Designing a minibinder against a Phytophthora RxLR effector

The target is an RxLR effector protein from Phytophthora, or possibly one domain of it.

Target sequence: MSSIYRVFLLAVFTLLCGFSNAADSRGRLLRVVDSTEERGGGFPSYLKESFMRWRIDSKIKSWVRKQRTDEYVLSRLGLSALTGKELVNAPKYSHFQDFKVGMWLKEEASTTSVFNTLGLNNVADGALTKADGFGTYAKYVMTLGENAHNYDISKWKELFGGGSLELLKIKRQLLTAVKRNQLEINLMLG

Starting design: MSERSKEERERAAERLYQRYIAEVRAIESIPDGVISPERRRALIKLATLDFAEGMIEIEIAEDEQ

Predicted starting complex, target first:
């Protein structure tokens, strides 16, 4: 896997998702792809991170299957005492986001309903991408786009359509970023 | 927006969907020995994202009327 692909993927995520959440993803992605120096010191950190990623993904799938509450999941992640910016900036918050996305996928929630559930309909137009819930919304939209082949045209319109002109343009930007990333993956596989 | 404009957009959405389905069928018809399962999935994901992007573009055009 080339270093150019890894740099491109990081740049796309940084531009789309803002710096706080993307920095965590950027750091782990860079270490997974370019970690030769870590191999000389003991157990390679990229292997440990890949195993930990697999384990947490498995737990999240189980919590979704069992329909666990938000409170239960926050407790299991060690996040129960955090609120506001402390919560959304915590390193493990992305796992809670993945849980919420998994729950909405199982419910087949529309992107408009998720937008409203996250309170983003109350956010001023210029502040939307900086709101606490935006990162979670973006993950859901991008995940639906990656799985859209599972739906016919009428179901796709129900799930993905709707919203204000600003929201439609944001959804387009999210899908374009996912498409650019997928194009790079396809080139690497090719 | 006139009824003709709405009908034209619905036809555009249907053409986009049929193109997408034809592309997926073409990718699925490639024998496993010609491409890996991983590459097949990646091609389908790209086609799906092209479709999803196109559907949003059609809806944006409707709202900008």
């Amino acid at each position: 896997m080339s270093s150019i692909y890894r740099v491109f993927l990081l740049a796309v995520f940084t531009l789309l998702c803002g710096f706080s959440n993307a920095a965590d993803s950027r750091g782990r992605l860079l270490r997974v792809v370019d970690s030769t120096e870590e191999r000389g010191g003991g157990f390679p950190s990229y292997l440990k991170e890949s195993f930990m990623r697999w384990r947490i993904d498995s737990k999240i799938k189980s919590w979704v299957r069992k329909q666990r509450t938000d409170e239960y999941v926050l407790s299991r992640l060690g996040l129960s005492a955090l609120t506001g910016k402390e919560l959304v900036n915590a390193p493990k918050y992305s796992h809670f986001q993945d849980f919420k996305v998994g729950m909405w996928l199982k419910e087949e929630a529309s992107t408009t309903s998720v937008f409203n559930t996250l309170g983003l309909n109350n956010v001023a137009d210029g502040a939307l991408t900086k709101a606490d819930g935006f990162g979670t919304y973006a993950k859901y939209v991008m995940t639906l786009g990656e799985n859209a082949h599972n739906y016919d045209i009428s179901k796709w319109k129900e799930l993905f359509g709707g919203g204000s002109l600003e929201l439609l343009k944001i959804k387009r930007q999210l899908l374009t970023a996912v498409k650019r990333n997928q194009l790079e993956i396809n080139l690497m596989l090719g | 927006m006139s009824e003709r404009s709405k009908e034209e957009r619905e036809r555009a959405a249907e053409r986009l969907y049929q193109r997408y389905i034809a592309e997926v069928r073409a990718i699925e018809s490639i024998p496993d020995g010609v491409i890996s399962p991983e590459r097949r999935r990646a091609l389908i994901k790209l086609a799906t994202l092209d479709f999803a992007e196109g559907m949003i573009e059609i809806e944006i055009a409707e709202d900008e009327q």

The starting design has 65 residues and meets the target mainly through its second helix. Binder L46 and L49 rest near target K179 and Q182, F51 and M55 lie against W156, and I56 and I60 sit beside L168 and R172. Binder D50 and E53 form salt bridges with K179, and E64 with K169. From the first helix, Y17 touches D152 and I153. Throughout, residues numbered above 100 are the target's, and all changes are to the binder.

All structures and effects on binding described here are computed, not measured in a laboratory. Each variant is built on and compared with the running best, initially the starting design.

1. The first variant combines Y17T, I56W, E59L and I60Q. Besides the Y17 contacts, this affects I56 against F160, L168 and L175, I60 against L165 and L168, and a hydrogen bond from E59 to the G162 backbone. With these changes, the binder is predicted to bind far less avidly, and they are dropped. It has no reliable placement on the target. A bulky tryptophan and a polar glutamine plausibly disturb a close-fitting hydrophobic patch, but no single change can be blamed.

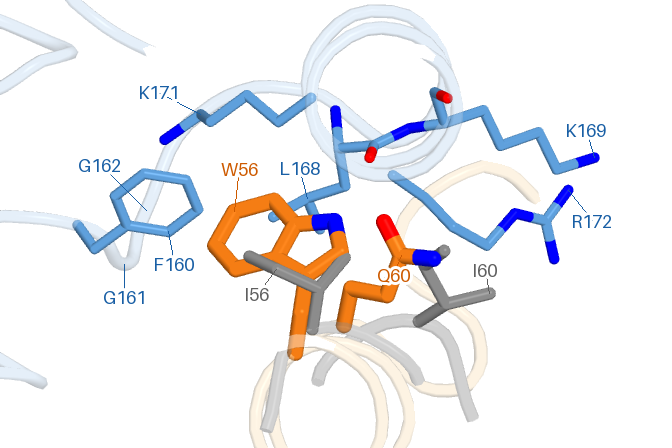
I56W and I60Q, laid onto the earlier pose near target F160, L168 and R172, with old side chains gray, new ones orange and target residues blue. In every panel, a dashed line is a polar contact in that particular model; only those that persist from model to model count as bonds in the text.

2. Next come E53R and M55Y. E53 hydrogen-bonds to T176 and pairs with K179, while M55 lies against I153, W156 and K157. The predicted effect is unfavorable for binding, so neither is kept. R53 retains the bond to T176 and touches L175, but brings a positive charge close to K179. Y55 keeps only K157. Charge repulsion and lost hydrophobic contact could both contribute.

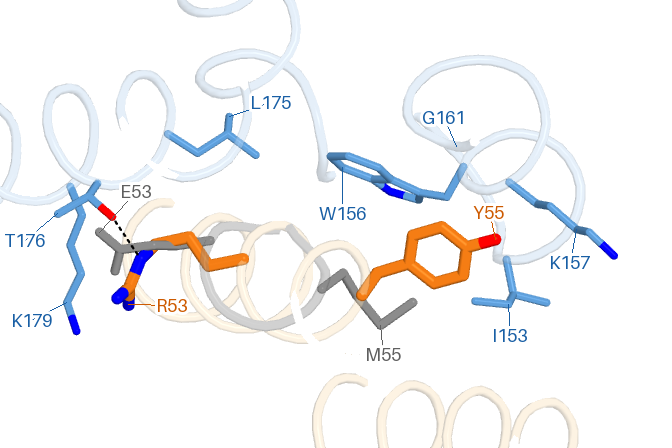
E53R and M55Y with target I153, W156, K157, T176 and K179.

3. E28R reverses the charge of a first-helix residue that has no steady contact with the target. The variant is predicted to bind more strongly and becomes the running best. R28 has no steady contact either, so the contacts do not explain the gain.

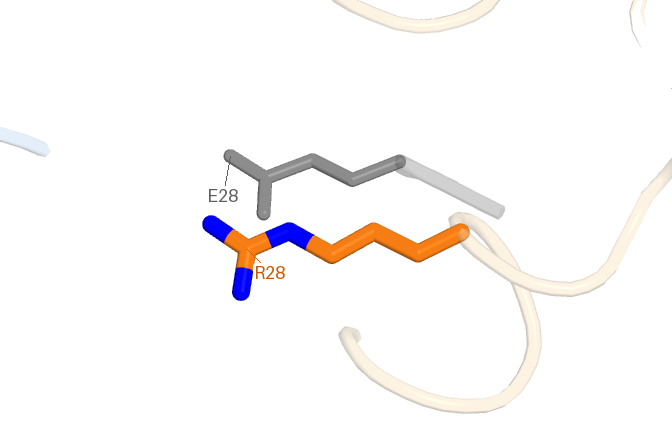
E28R, with no target residue close enough to be drawn.

4. L43F and L46Q alter two second-helix leucines. L43 only grazes N186, whereas L46 nestles against K179, Q182 and L183. With this pair, the binder is expected to hold the target much less tightly, and both are discarded. F43 makes no lasting contact, Q46 merely brushes its neighbors, and the backbone hydrogen bond from binder A42 to N186 disappears. Losing the snug, nonpolar fit of L46 is the likelier cause, though it is not tested alone.

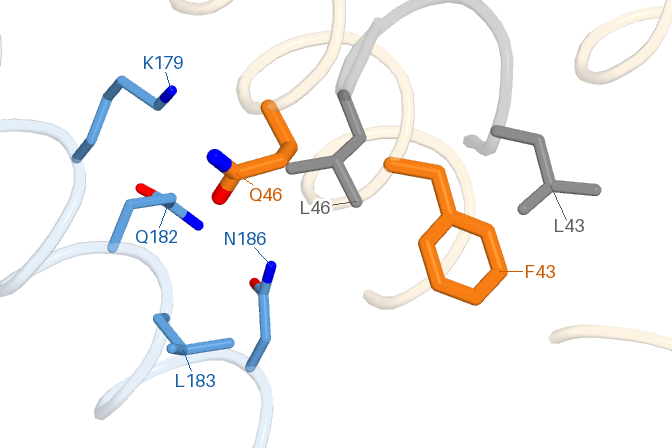
L46Q and L43F beside target K179, Q182, L183 and N186.

5. E53D shortens the side chain that reaches T176 and K179 by one methylene, keeping its charge. The computed effect on binding is strongly unfavorable, and E53 stays. The binder no longer takes up a dependable position. Negative charge is evidently not enough here; the site probably needs a side chain with more reach or nonpolar surface.

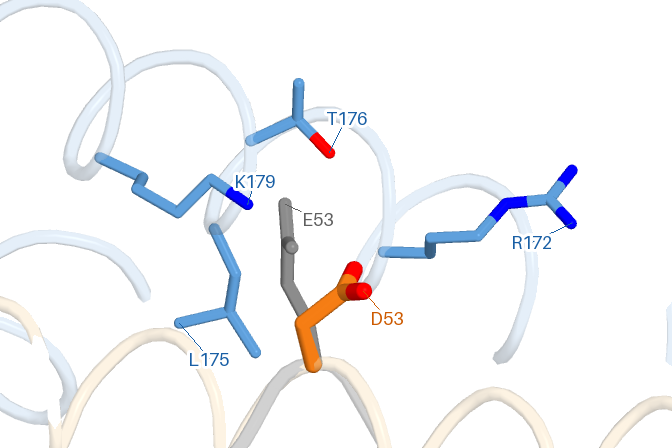
E53D, laid onto the earlier pose, with target R172, L175, T176 and K179.

6. This variant carries R39N and F51L. R39 hydrogen-bonds to the backbone of N186 at one end of the interface, and F51 rests on W156. Predicted binding is far weaker than for the running best, so both are set aside. No trustworthy arrangement of the complex emerges. Asparagine may be too short to replace the arginine's bond, but the effect of F51L cannot be separated out.

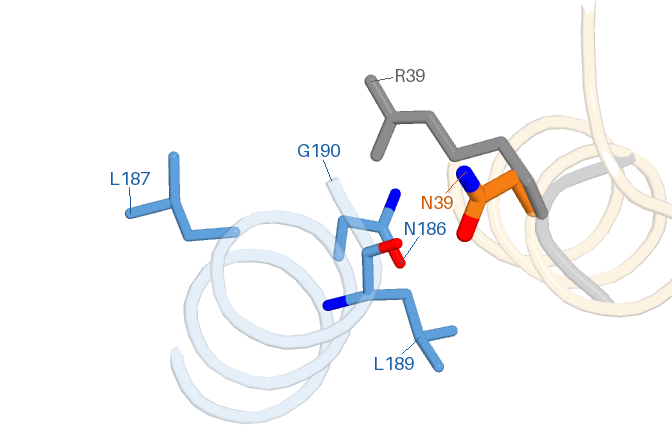
R39N, laid onto the earlier pose, near target N186, L187, L189 and G190.

7. R39V and F51Y revisit the same contacts with N186 and W156. With these substitutions, the binder is expected to bind far less avidly, and the running best stands. Its placement is again uncertain. Valine has no side-chain hydrogen-bond donor, while tyrosine preserves the ring at 51. Suspicion therefore leans toward the loss of R39, although the added hydroxyl could also be costly.

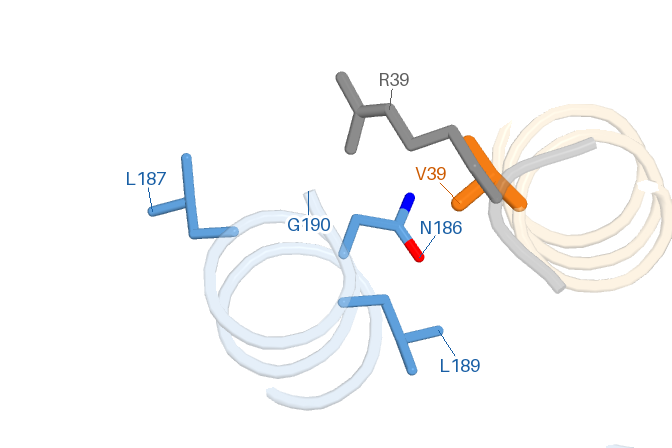
R39V near target N186, L187, L189 and G190.

8. Here the changes are E14L, Y17V, L43Q and F51V. E14 and L43 make glancing contacts with I153 and N186 respectively, Y17 leans on I153, and F51 on W156. The predicted effect is about neutral, and none is adopted. L14 has no steady contact, Q43 still skims N186, and both valines keep their predecessors' partners. Binder Y20 now meets I153 and W156, and K45 meets H149, perhaps offsetting contacts lost by A52 and M55. A ring at 51 seems dispensable in this setting, which adds to the case that R39 matters.

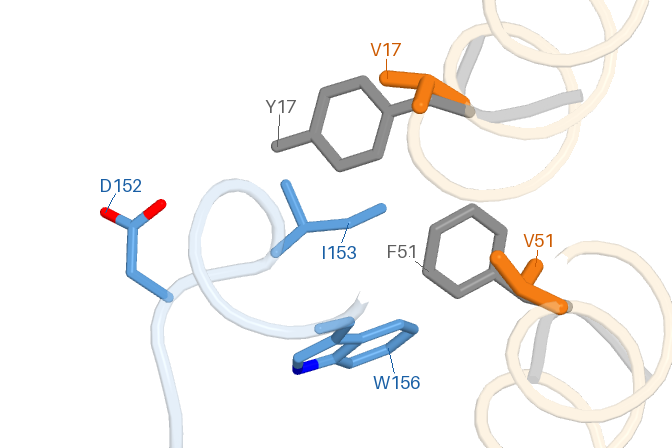
F51V and Y17V with target D152, I153 and W156.

9. L46Y, L49V, E53Y and E59V run along the second helix. The leucines flank K179 and Q182, with L49 also touching V178; E53 engages T176 and K179, and E59 bonds to G162. The variant is predicted to bind far less strongly than the running best and is not kept. Its position on the target is unresolved. The tyrosines may crowd the interface, and valine, which branches near the backbone, suits helices poorly. Their separate effects are unknown.

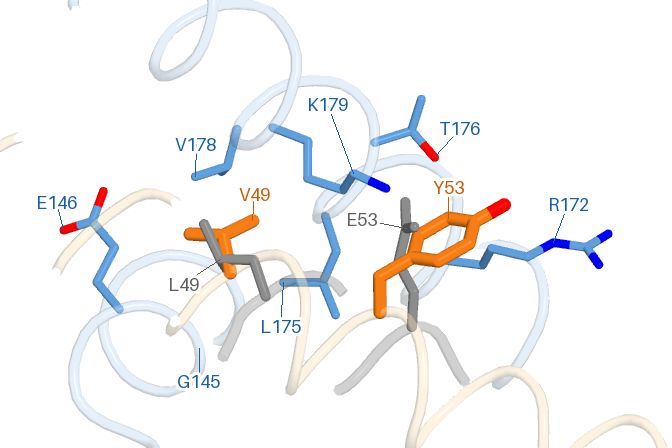
L49V and E53Y near target R172, L175, T176, V178 and K179.

10. The next set is A42V, L49H, I56M and E64M. The A42 backbone bonds to N186, L49 lies against V178, K179 and Q182, I56 against F160, L168 and R172, and E64 pairs with K169. With this set, the binder is modelled as much less avid, and all are dropped. No convincing bound arrangement is found. A polar ring at 49 and the removal of the charge at 64 are possible causes, neither isolated.

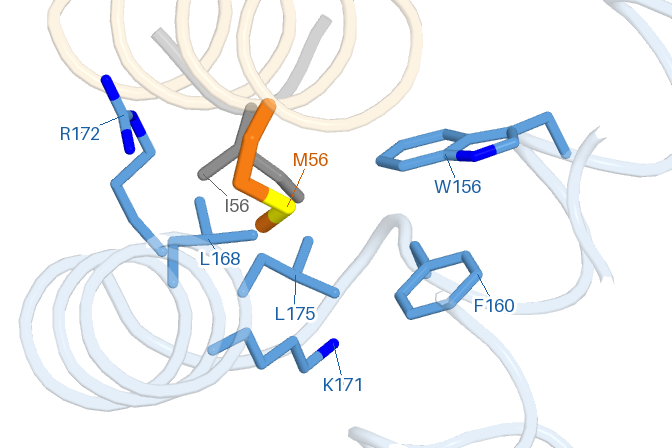
I56M among target F160, L168, K171, R172 and L175.

11. Y20F removes the hydroxyl from a residue that just reaches H149, and E53L replaces the glutamate bonded to T176 and K179. The predicted effect is strongly favorable, making this the running best. The binder shifts on the target. F20 settles against A148 and W156, and L53 lies among R172, L175, T176 and K179. Binder Y17 gains contacts with D152, W156 and the Y151 backbone, while T48, A52 and M55 give up some of theirs. The salt bridge at 53 is thus dispensable here. Lysine and arginine have long hydrocarbon stems, and leucine probably fits against this surface better than short aspartate, positive arginine or bulky tyrosine. The credit belongs to the pair, since neither change is tried alone.

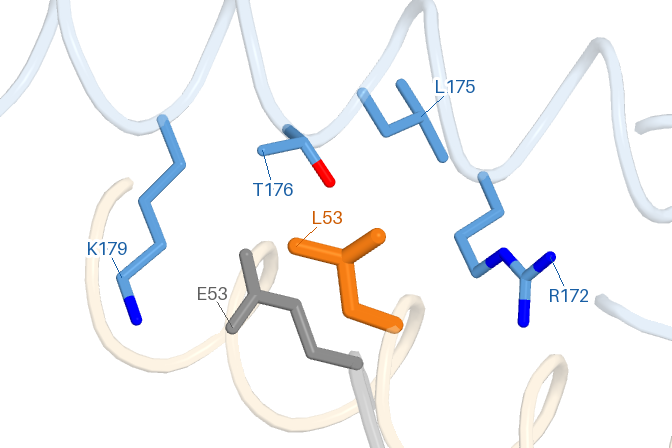
E53L with target R172, L175, T176 and K179.

12. K45R and E62L change a lysine that now touches M142 and Q182 and a glutamate with no steady target contact. Modelled binding is weaker than for the running best, and the pair is not retained. R45 keeps both neighbors and forms a salt bridge with E146. However, binder R28, which pairs with E146 in the running best, loses that bridge, and E59 loses its hold on G161 and G162. The arginines may compete for one partner, or L62 may unsettle the end of the helix.

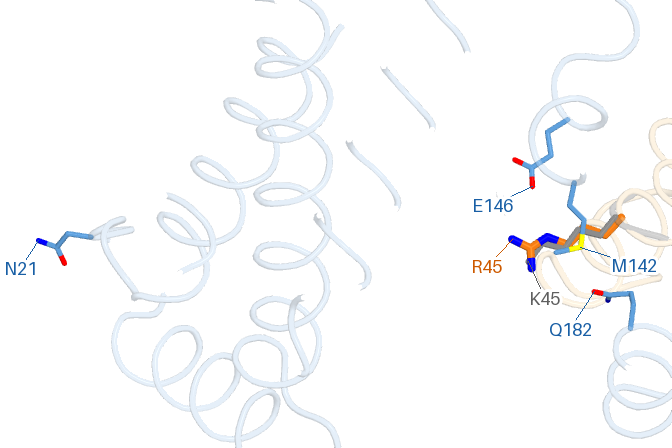
K45R near target M142, E146 and Q182.

13. This variant combines Y17H, A42S, K45R and E57D. Y17 bonds to the Y151 backbone and touches D152, I153 and W156. A42 bonds through its backbone to N186, K45 meets M142 and Q182, and E57 pairs with R172. With these changes, the binder is predicted to bind more avidly, and all are carried forward. H17 gives up the hydrogen bond but keeps the other contacts. S42 hydrogen-bonds to Q182 and N186, R45 keeps the lysine's neighbors, and D57 preserves the salt bridge. Binder A13 and M55 also reach I153, and L46 trades K179 for N186. A small hydroxyl beside the target's amide side chains is an attractive explanation, but it is not isolated.

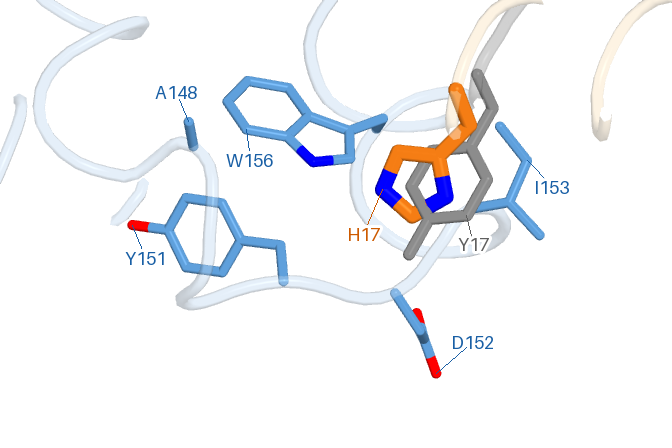
Y17H with target Y151, D152, I153 and W156.

14. R45E reverses the charge of the residue lying against M142 and Q182. The computed effect on binding is roughly neutral, and R45 remains. E45 still touches M142 and hydrogen-bonds to Q182. The sign of the charge seems to matter little beside these uncharged partners.

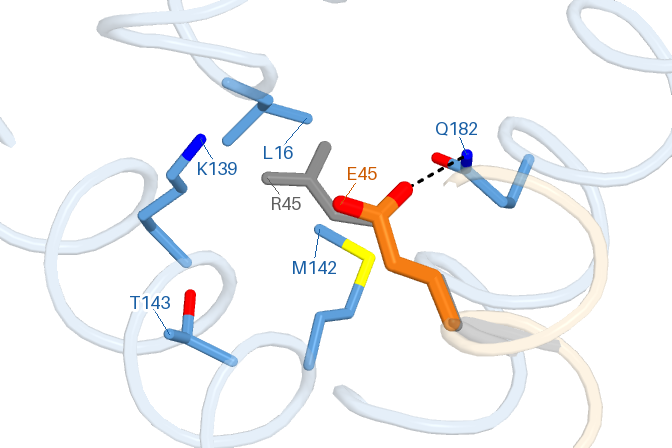
R45E near target K139, M142, T143 and Q182.

15. R25L and E38N alter residues that rest on H149 and L189 respectively. The variant is predicted to bind about as strongly as the running best, which is retained. L25 only skims H149, while N38 maintains the contact with L189. Both positions appear tolerant, perhaps because they lie at the rim of the interface.

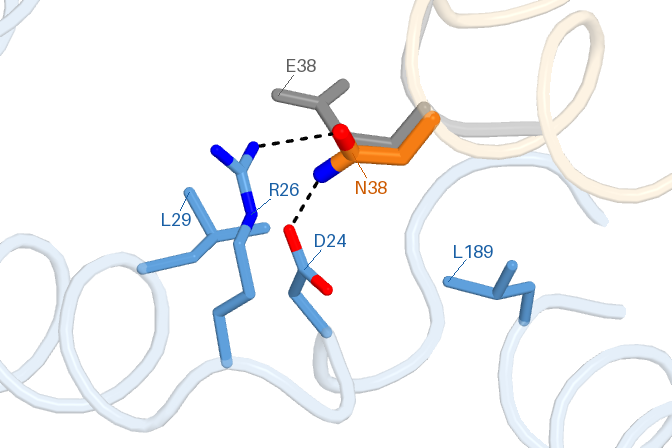
E38N, with the old binder laid onto the new pose, near target D24, R26, L29 and L189.

The best design overall is variant 13, which carries Y17H, Y20F, E28R, A42S, K45R, E53L and E57D. It is predicted to bind far better than the starting design, with a confidently modelled interface.

Final design: MSERSKEERERAAERLHQRFIAEVRAIRSIPDGVISPERRRSLIRLATLDFALGMIDIEIAEDEQ

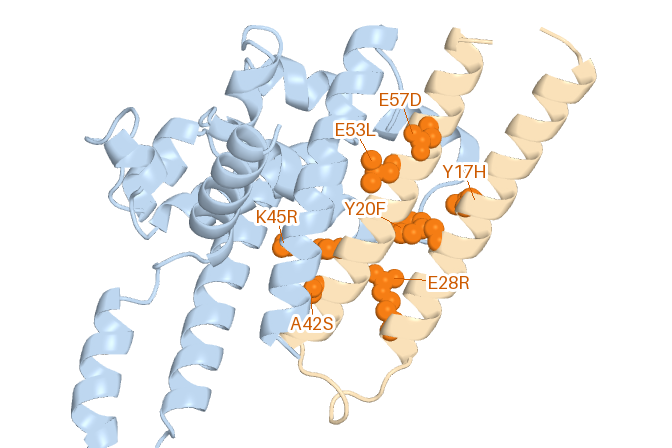
The whole final complex, with the target pale blue, the binder pale orange and side chains that differ from the start as orange spheres.

The predictions favor a binder whose second helix presents a hydrophobic stripe to the target: leucines at 46, 49 and 53 along the stretch from R172 to N186, and isoleucines at 56 and 60 around L168. Binder F20 and F51 cover W156, with H17 and M55 against I153. Position 53 does best with a medium-sized nonpolar side chain, in combination with F20.

Around this stripe, the favored design places acidic residues at 50, 57 and 64 opposite K179, R172 and K169, and R28 opposite E146. Hydrogen bonds secure the ends, from R39 and the small polar S42 near N186, and from E59 at G162. Positions 25, 38 and 45 appear more forgiving.

The predictions argue against aspartate at 53 and, less certainly because those changes come in groups, against a positive charge there, short replacements for R39, and polar or bulky aromatic residues at 46, 49, 56 and 60.